Interviewer: What chemical problem does this site pose?

Designer: The target, the 50S ribosomal protein L7ae from Bacillota, offers a mostly helical surface where nonpolar side chains lie among charged ones. A minibinder has to cover the former without cutting the latter off from water and leaving them unpaired. The structures and outcomes here are all predictions, with no experimental measurements behind them.

Interviewer: The target sequence is: MNSGALWMASKVANTLGLAKRAGFVLVGSKMMDGIRTRKLSAVILATDASERTKKVVNDKCRYYEIPCYEHLSMPELSSALGFSHIAAVGITDEGFAKLAAASIEMR

The starting binder, our first reference, is: SEDLKRLDMLLSDTALLFYFVKKGLISRKRGLKTFKRVLKYFLKKDPERFKKVLKENKDDLEYLREFGMEMAGSDKELKEFVDEVMKEFEKAIS

Predicted complex (target, then binder):
């Protein structure tokens, strides 16, 4: 296996994969519960999520004061996390939320 | 193979942790705690199977060590982190 080729993936996607494997990620209904209970430190929302999904997630994140970043396509997000079709992911760990945000904003 | 793909994910996660420690984005202590969580993730489902993959691919682990040491240069903090990570691999195999 050529290990170098796998290390060329985007830093945001790779950071999310690492966060998931470290146990810092919630998706689906658990993510939505995490927003409502303020257990999330950030949400990454796919850039091509439906307008309804974007509205629901953005509205809840705004209400509960959870930072929400639109980054990565749904295929990229799903591939990074090993899920089939996800439009958003919540990060529970404050440190990893900052790492993900820095990867998006500073490149 | 699926085993080698999982190994590649672990190696990639580890290289990223080296990078985060090198850049001061995560402390050495927190990097090691995160590495242990990631290693546990890969061992969880079938620990003996994945331990065998590690044992049979020690060249890849040595390549990772060399990669981390080259990234470190004279950075003692990162050198010690790389050493700590390699010790955790050894513990997982034993």
């Amino acid at each position: 296996m050529n290990s170098g080729a796998l290390w060329m993936a985007s830093k945001v996607a790779n950071t999310l994969g690492l966060a998931k494997r470290a146990g810092f990620v919630l998706v689906g209904s658990k993510m939505m519960d995490g927003i409502r209970t303020r257990k999330l430190s950030a949400v990454i929302l796919a850039t091509d999520a439906s307008e309804r999904t974007k509205k629901v997630v953005n509205d809840k994140c705004r209400y509960y004061e959870i930072p929400c970043y639109e980054h990565l396509s749904m295929p990229e997000l799903s591939s990074a996390l090993g899920f089939s079709h996800i439009a958003a992911v919540g990060i529970t760990d404050e440190g990893f939320a900052k790492l993900a945000a820095a990867s998006i904003e500073m490149r | 193979s699926e085993d080698l793909k999982r190994l590649d994910m672990l190696l990639s996660d580890t290289a990223l942790l080296f990078y985060f420690v090198k850049k001061g984005l995560i402390s050495r202590k927190r990097g090691l705690k995160t590495f242990k969580r990631v290693l546990k993730y890969f061992l969880k489902k079938d620990p003996e199977r994945f331990k065998k993959v590690l044992k049979e691919n020690k060249d890849d682990l040595e390549y990772l060590r060399e990669f981390g040491m080259e990234m470190a240069g004279s950075d003692k903090e990162l050198k010690e982190f790389v050493d700590e990570v390699m010790k955790e691999f050894e513990k997982a195999i034993s």

Each step mutates the reference, the best binder so far. Assume S12P and R30Y are introduced. S12, in helix 1, has no steady target contact, while R30, in helix 2, forms a salt bridge with target D93. Is binding predicted to drop?

Designer: Yes, sharply, so the reference stays. The variant has no reliable placement on the target. Proline may disrupt the helix, and tyrosine cannot replace the charge pair, but their effects can't be separated.

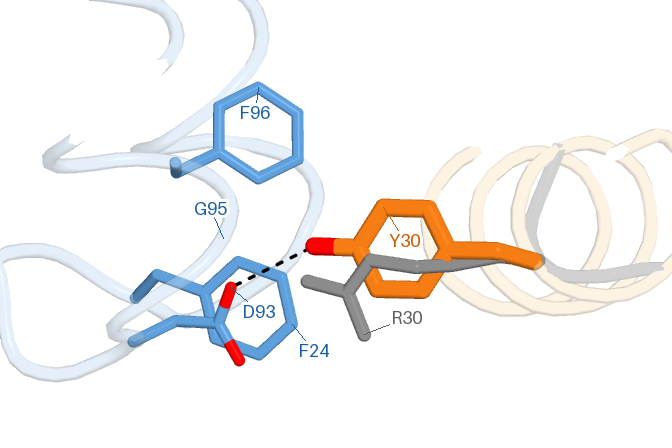
R30Y near target F24, D93 and F96, with the old side chain gray, the new one orange and target residues blue. The close-ups each come from a single predicted structure, whose polar contacts are dashed; only those that persist from model to model count as bonds in the text.

Interviewer: Does the S12F, D13Y variant gain or lose affinity? S12 has no regular partner, but its neighbor D13 rests on target L18 and pairs with target R21.

Designer: It loses a great deal of predicted affinity, and no clear binding mode emerges. Removing the acid and adding adjacent bulky rings could both contribute.

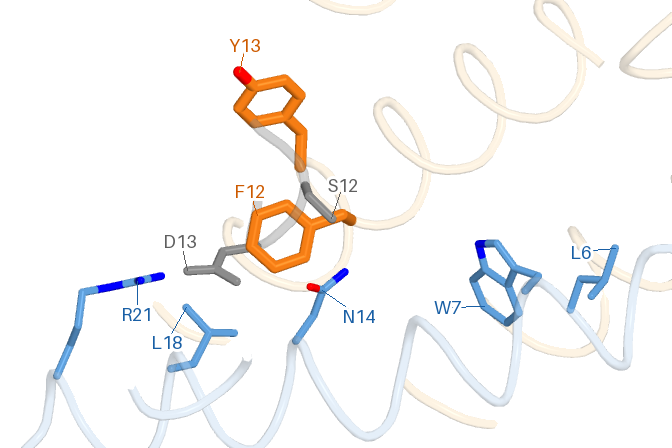
S12F and D13Y beside target N14, L18 and R21.

Interviewer: Suppose the reference acquires M9Q and R30K. M9, in helix 1, grazes target R21, and R30 pairs with target D93. Which way would binding move?

Designer: Upward, the prediction says, and this becomes the reference. Q9 now lies against target R21, while K30 keeps the salt bridge. A neutral amide may suit that arginine better than methionine does, though either mutation could be responsible.

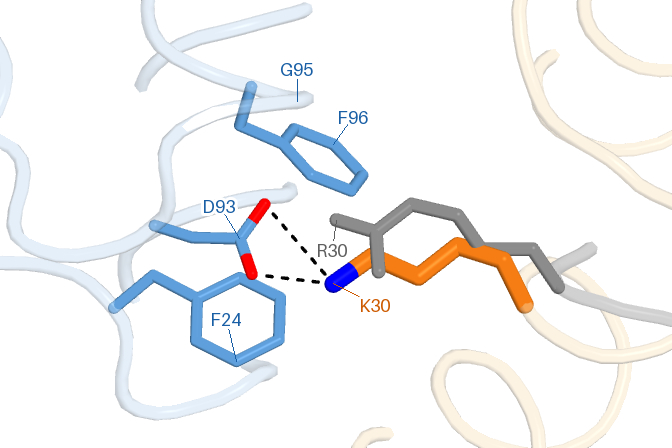
R30K beside target F24, D93 and F96.

Interviewer: Take T34K and R37E, in helix 2. T34 touches target F96, while R37 covers target A22 and F24 and hydrogen-bonds to that alanine's backbone. Is this a stronger or weaker binder?

Designer: A far weaker one, as modelled, with no dependable pose. I suspect that lysine's charge is unwelcome beside the aromatic ring, and glutamate cannot donate arginine's hydrogen bond.

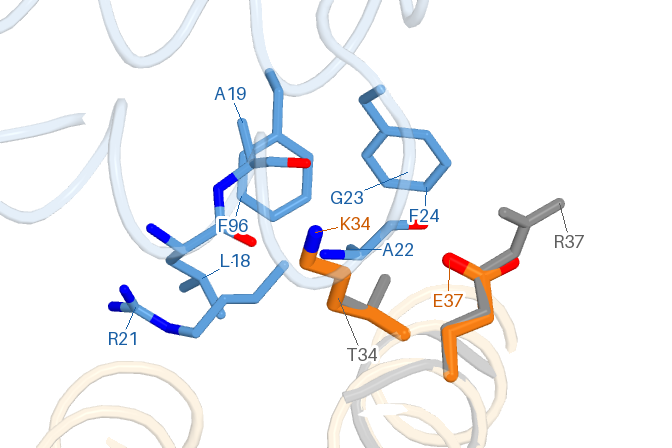
R37E and T34K laid onto the earlier design's pose, near target A22, F24 and F96.

Interviewer: How would you classify the effect of L16I, L17F and F42D? Both helix 1 leucines meet target L18, L16 also reaches target N14, and F42, in helix 2, lies against target R21.

Designer: Predicted binding is greatly decreased, and the placement is uncertain. The reshaped side chains may fit poorly around target L18, and aspartate lacks phenylalanine's broad surface.

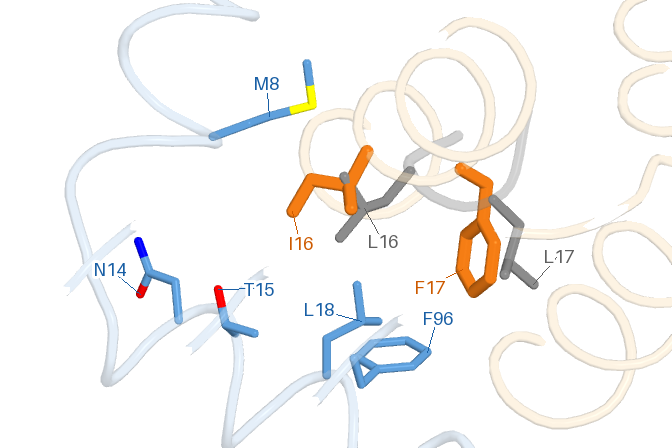
L16I and L17F near target N14, T15 and L18.

Interviewer: Assume L17A and F20M are introduced in helix 1. Both old residues touch target L18, and F20 also meets target L99. Is binding predicted to drop?

Designer: No, it's predicted to stay about level, and the reference is unchanged. A17 only brushes target L18, while M20 meets target F96 and L99. Elsewhere, binder I26 and K30 gain packing, binder T34 and R37 lose some, and binder Y19 loses its hydrogen bond to target K11. These changes may cancel.

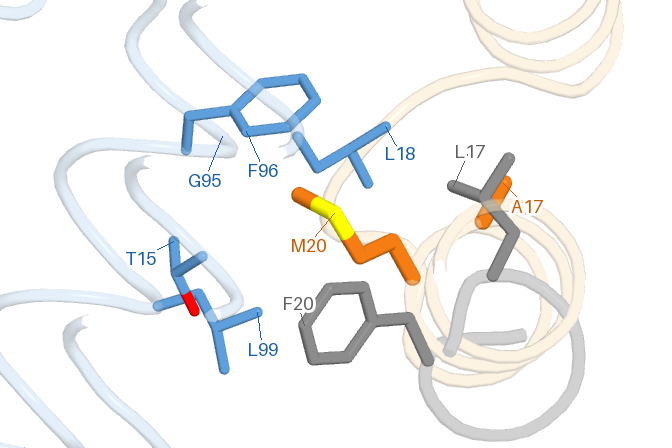
F20M and L17A near target L18, F96 and L99.

Interviewer: Binder Q9, Y41 and F42 all lean on target R21. Does the Q9D, Y41D, F42Q variant gain or lose affinity?

Designer: It's predicted to lose heavily, with no convincing complex. Acids near an arginine sound attractive, but they apparently fail to make up for the packing these residues supply.

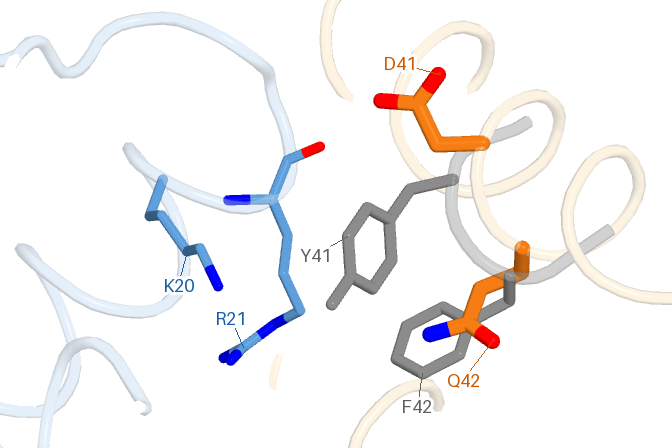
Y41D and F42Q laid onto the earlier design's pose, near target K20 and R21.

Interviewer: Suppose the reference acquires I26M, R37L and E80K. Loop residue I26 skims target L99, R37 has its hydrogen bond and packing at target A22 and F24, and E80, in helix 5, has no steady contact. Where would binding go?

Designer: Upward in the prediction, and all three carry forward into the reference. M26 settles on target F96, L37 covers target A22 and F24 without the hydrogen bond, and K80 still has no partner. Binder F20 leaves target L18. Leucine may cover this nonpolar patch without the cost of stripping water from a charge, but its share isn't isolated.

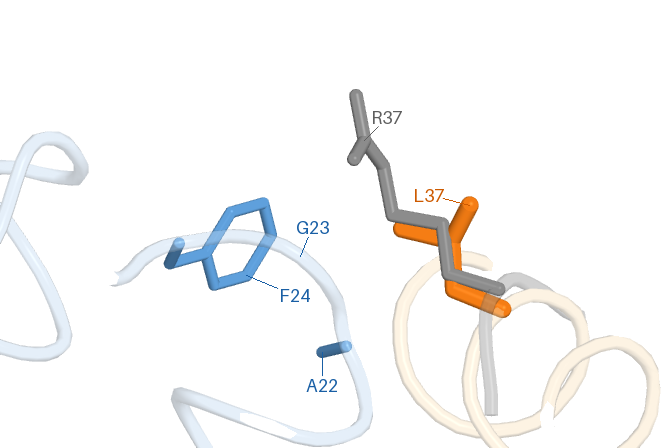
R37L beside target A22, G23 and F24.

Interviewer: Now Q9W, K30H and L37M. Q9 rests on target R21, K30 pairs with target D93, and L37 covers target A22 and F24. Stronger or weaker?

Designer: Much weaker, by prediction. M37 keeps leucine's contacts, but W9 hardly reaches target R21, and H30 only skims target D93 and G95. Histidine is shorter than lysine and mostly neutral, so the missing salt bridge is a plausible contributor.

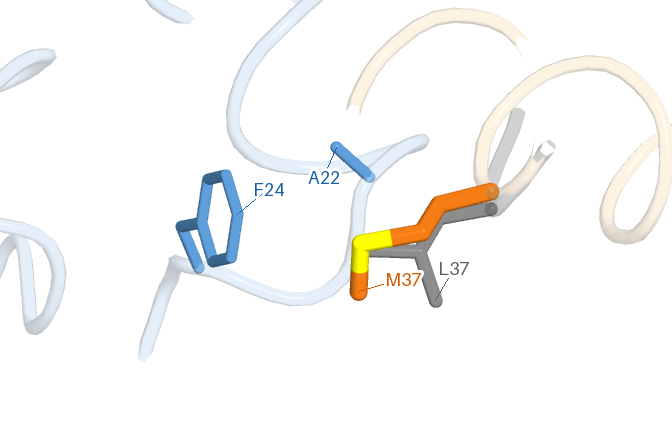
L37M beside target A22 and F24.

Interviewer: Classify L25K with L37R: increased, decreased or unchanged? L25, in the loop, sits on target L99, and L37 on target A22 and F24.

Designer: Computed binding is sharply decreased. K25 still meets target L99, and R37 keeps the packing and restores the backbone hydrogen bond. The contacts alone don't explain the loss; placing charges against nonpolar groups might.

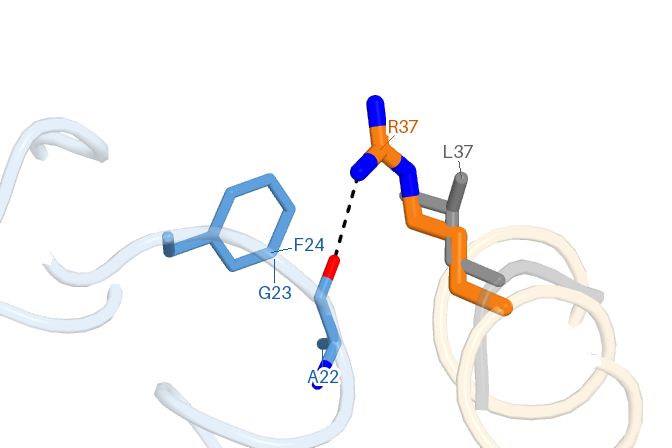
L37R beside target A22, G23 and F24.

Interviewer: Assume L16K, L37K and Y41V go in. L16 touches target N14 and L18, L37 target A22 and F24, and Y41 target R21. Is a drop predicted?

Designer: Yes, a large one. The binder shifts. K16 retains target L18 and V41 retains target R21, but K37 merely grazes target R21 and A22. Despite new contacts elsewhere, binder L25 and T34 come off target L99 and F96. The lysines probably favor water over the leucines' sheltered positions.

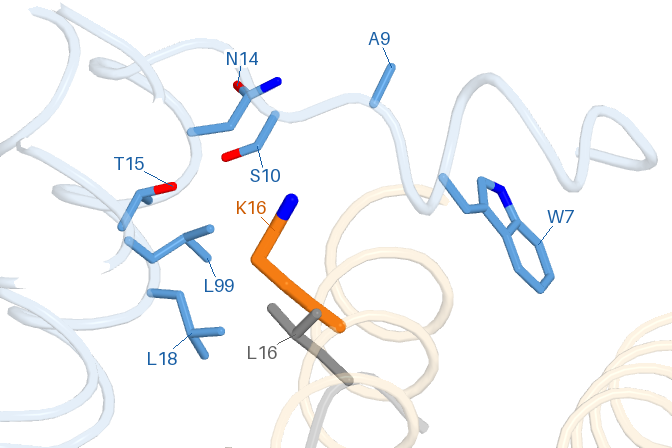
L16K near target N14, T15 and L18.

Interviewer: If the reference acquires Q9M, K30R and L37R, which way would binding move? These restore the starting residues facing target R21, target D93, and target A22 and F24, respectively.

Designer: Downward, as predicted. Those contacts all persist, R37 regains its hydrogen bond, and binder V38 reaches target R21. The contacts don't account for the decline, a reminder that a fuller interface need not be a better one.

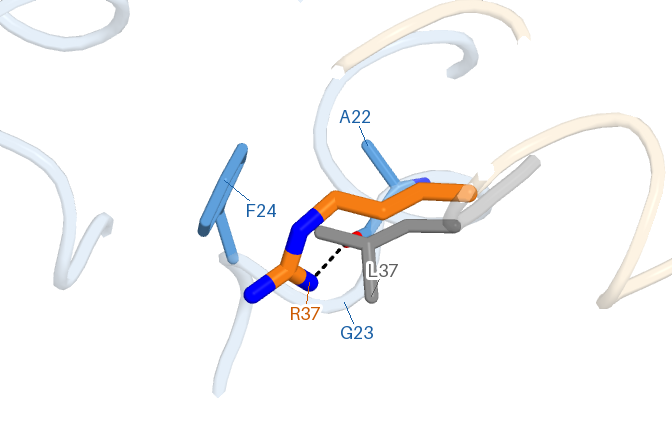
L37R near target A22, G23 and F24.

Interviewer: Does the Q9K, T34I, L37R variant gain or lose? Q9 currently meets target R21, T34 target F96, and L37 target A22 and F24.

Designer: It loses much of its predicted affinity. I34 spreads across target A22, F24 and F96, and R37 makes its hydrogen bond, but binder M26 loses target F96. K9 also puts a positive charge near target R21, so repulsion likely contributes.

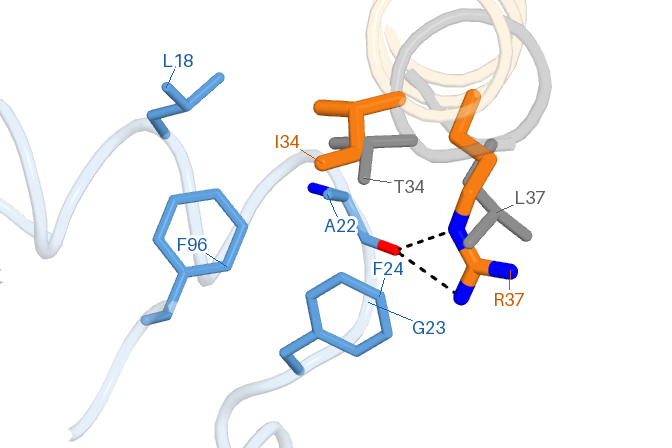
L37R and T34I near target A22, F24 and F96.

Interviewer: Consider F20W, K30L and Y41F. F20 lies on target L99, K30 pairs with target D93, and Y41 leans on target R21. A stronger binder or a weaker one?

Designer: A far weaker one is predicted. W20 spans target T15, L18, F96 and L99, and F41 stays on target R21, but L30 scarcely reaches target D93, and binder L16 loses target N14. The lost salt bridge may outweigh the added packing, or tryptophan may crowd the site.

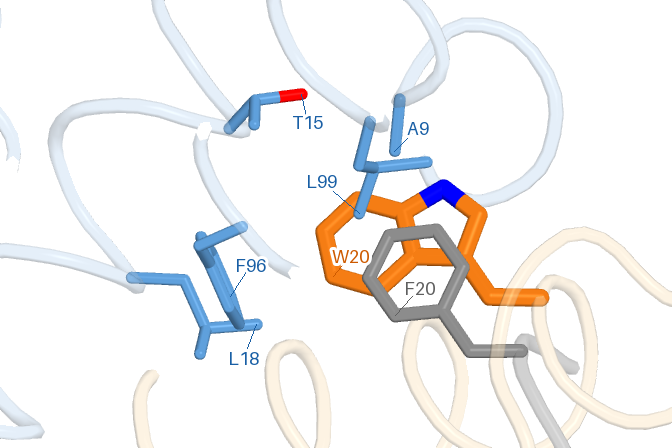
F20W among target T15, L18, F96 and L99.

Interviewer: How would you classify Q9R, L25K and V85I? Q9 contacts target R21, L25 contacts target L99, and V85, in helix 5, has no lasting target contact.

Designer: Modelled binding is greatly decreased. R9 only brushes target R21, K25 remains on target L99, and I85 stays out of contact. Like charges at position 9 and a charge against the target's leucine are both plausible costs.

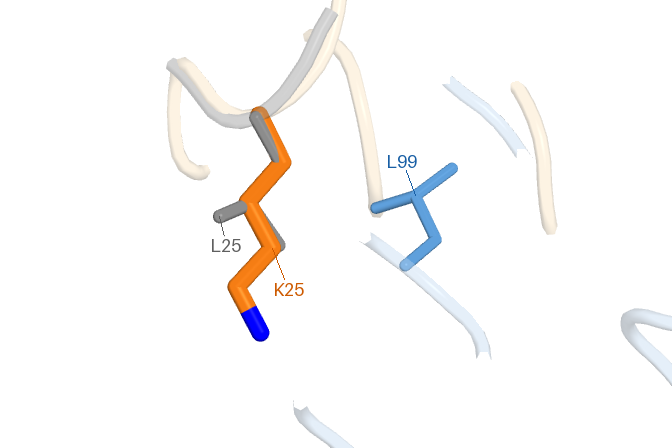
L25K beside target L99.

Interviewer: Assume D13G, F20Y and K30N are introduced. D13 touches target L18 and pairs with target R21, F20 meets target L99, and K30 pairs with target D93. Is binding predicted to drop?

Designer: Yes, steeply, with no trustworthy pose. Neither salt bridge can form, glycine may loosen helix 1, and tyrosine adds a hydroxyl near nonpolar groups. Any of these could matter.

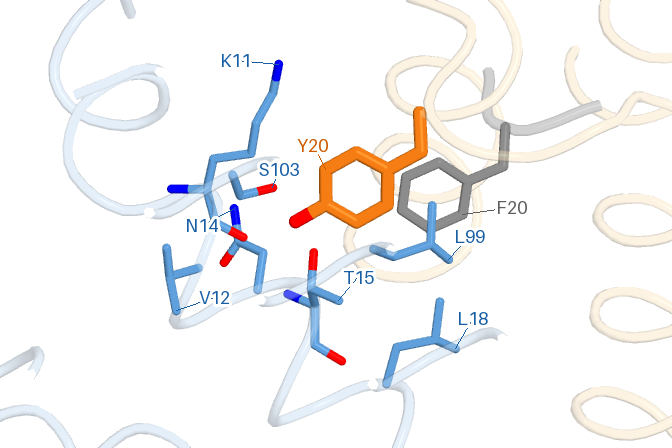
F20Y laid onto the earlier design's pose, near target T15, L18 and L99.

Interviewer: Which design is best overall?

Designer: The one carrying M9Q, I26M, R30K, R37L and E80K. It is predicted to bind far better than the start, with a confidently modelled interface. Its sequence is: SEDLKRLDQLLSDTALLFYFVKKGLMSRKKGLKTFKLVLKYFLKKDPERFKKVLKENKDDLEYLREFGMEMAGSDKELKKFVDEVMKEFEKAIS

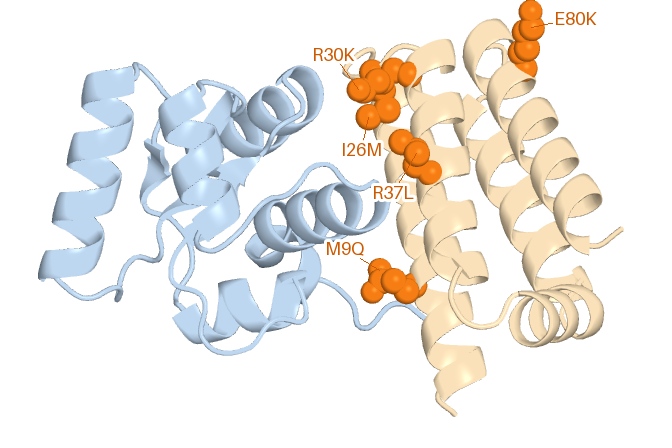
The final complex, with the target pale blue, the binder pale orange and side chains that differ from the start as orange spheres.

Interviewer: So what does this target want from a binder?

Designer: The predictions favor nonpolar cover over its nonpolar surface: binder L16 and L17 on target L18, binder F20 and L25 on target L99, binder M26 and the small T34 on target F96, and binder L37 and V38 at the patch formed by target A22 and F24. Alanine at 17 with methionine at 20 is tolerated.

They also favor a partner for the charges at the interface. Target D93 pairs with binder K30, and target R21 pairs with binder D13 while the binder's neutral Q9 and aromatic Y41 and F42 surround it.

Because the mutations come in groups, each preference is an inference. Still, the predictions argue against removing either salt bridge, putting a positive charge at binder position 9, exchanging interface leucines or aromatic rings for charged residues, or placing proline or glycine within helix 1.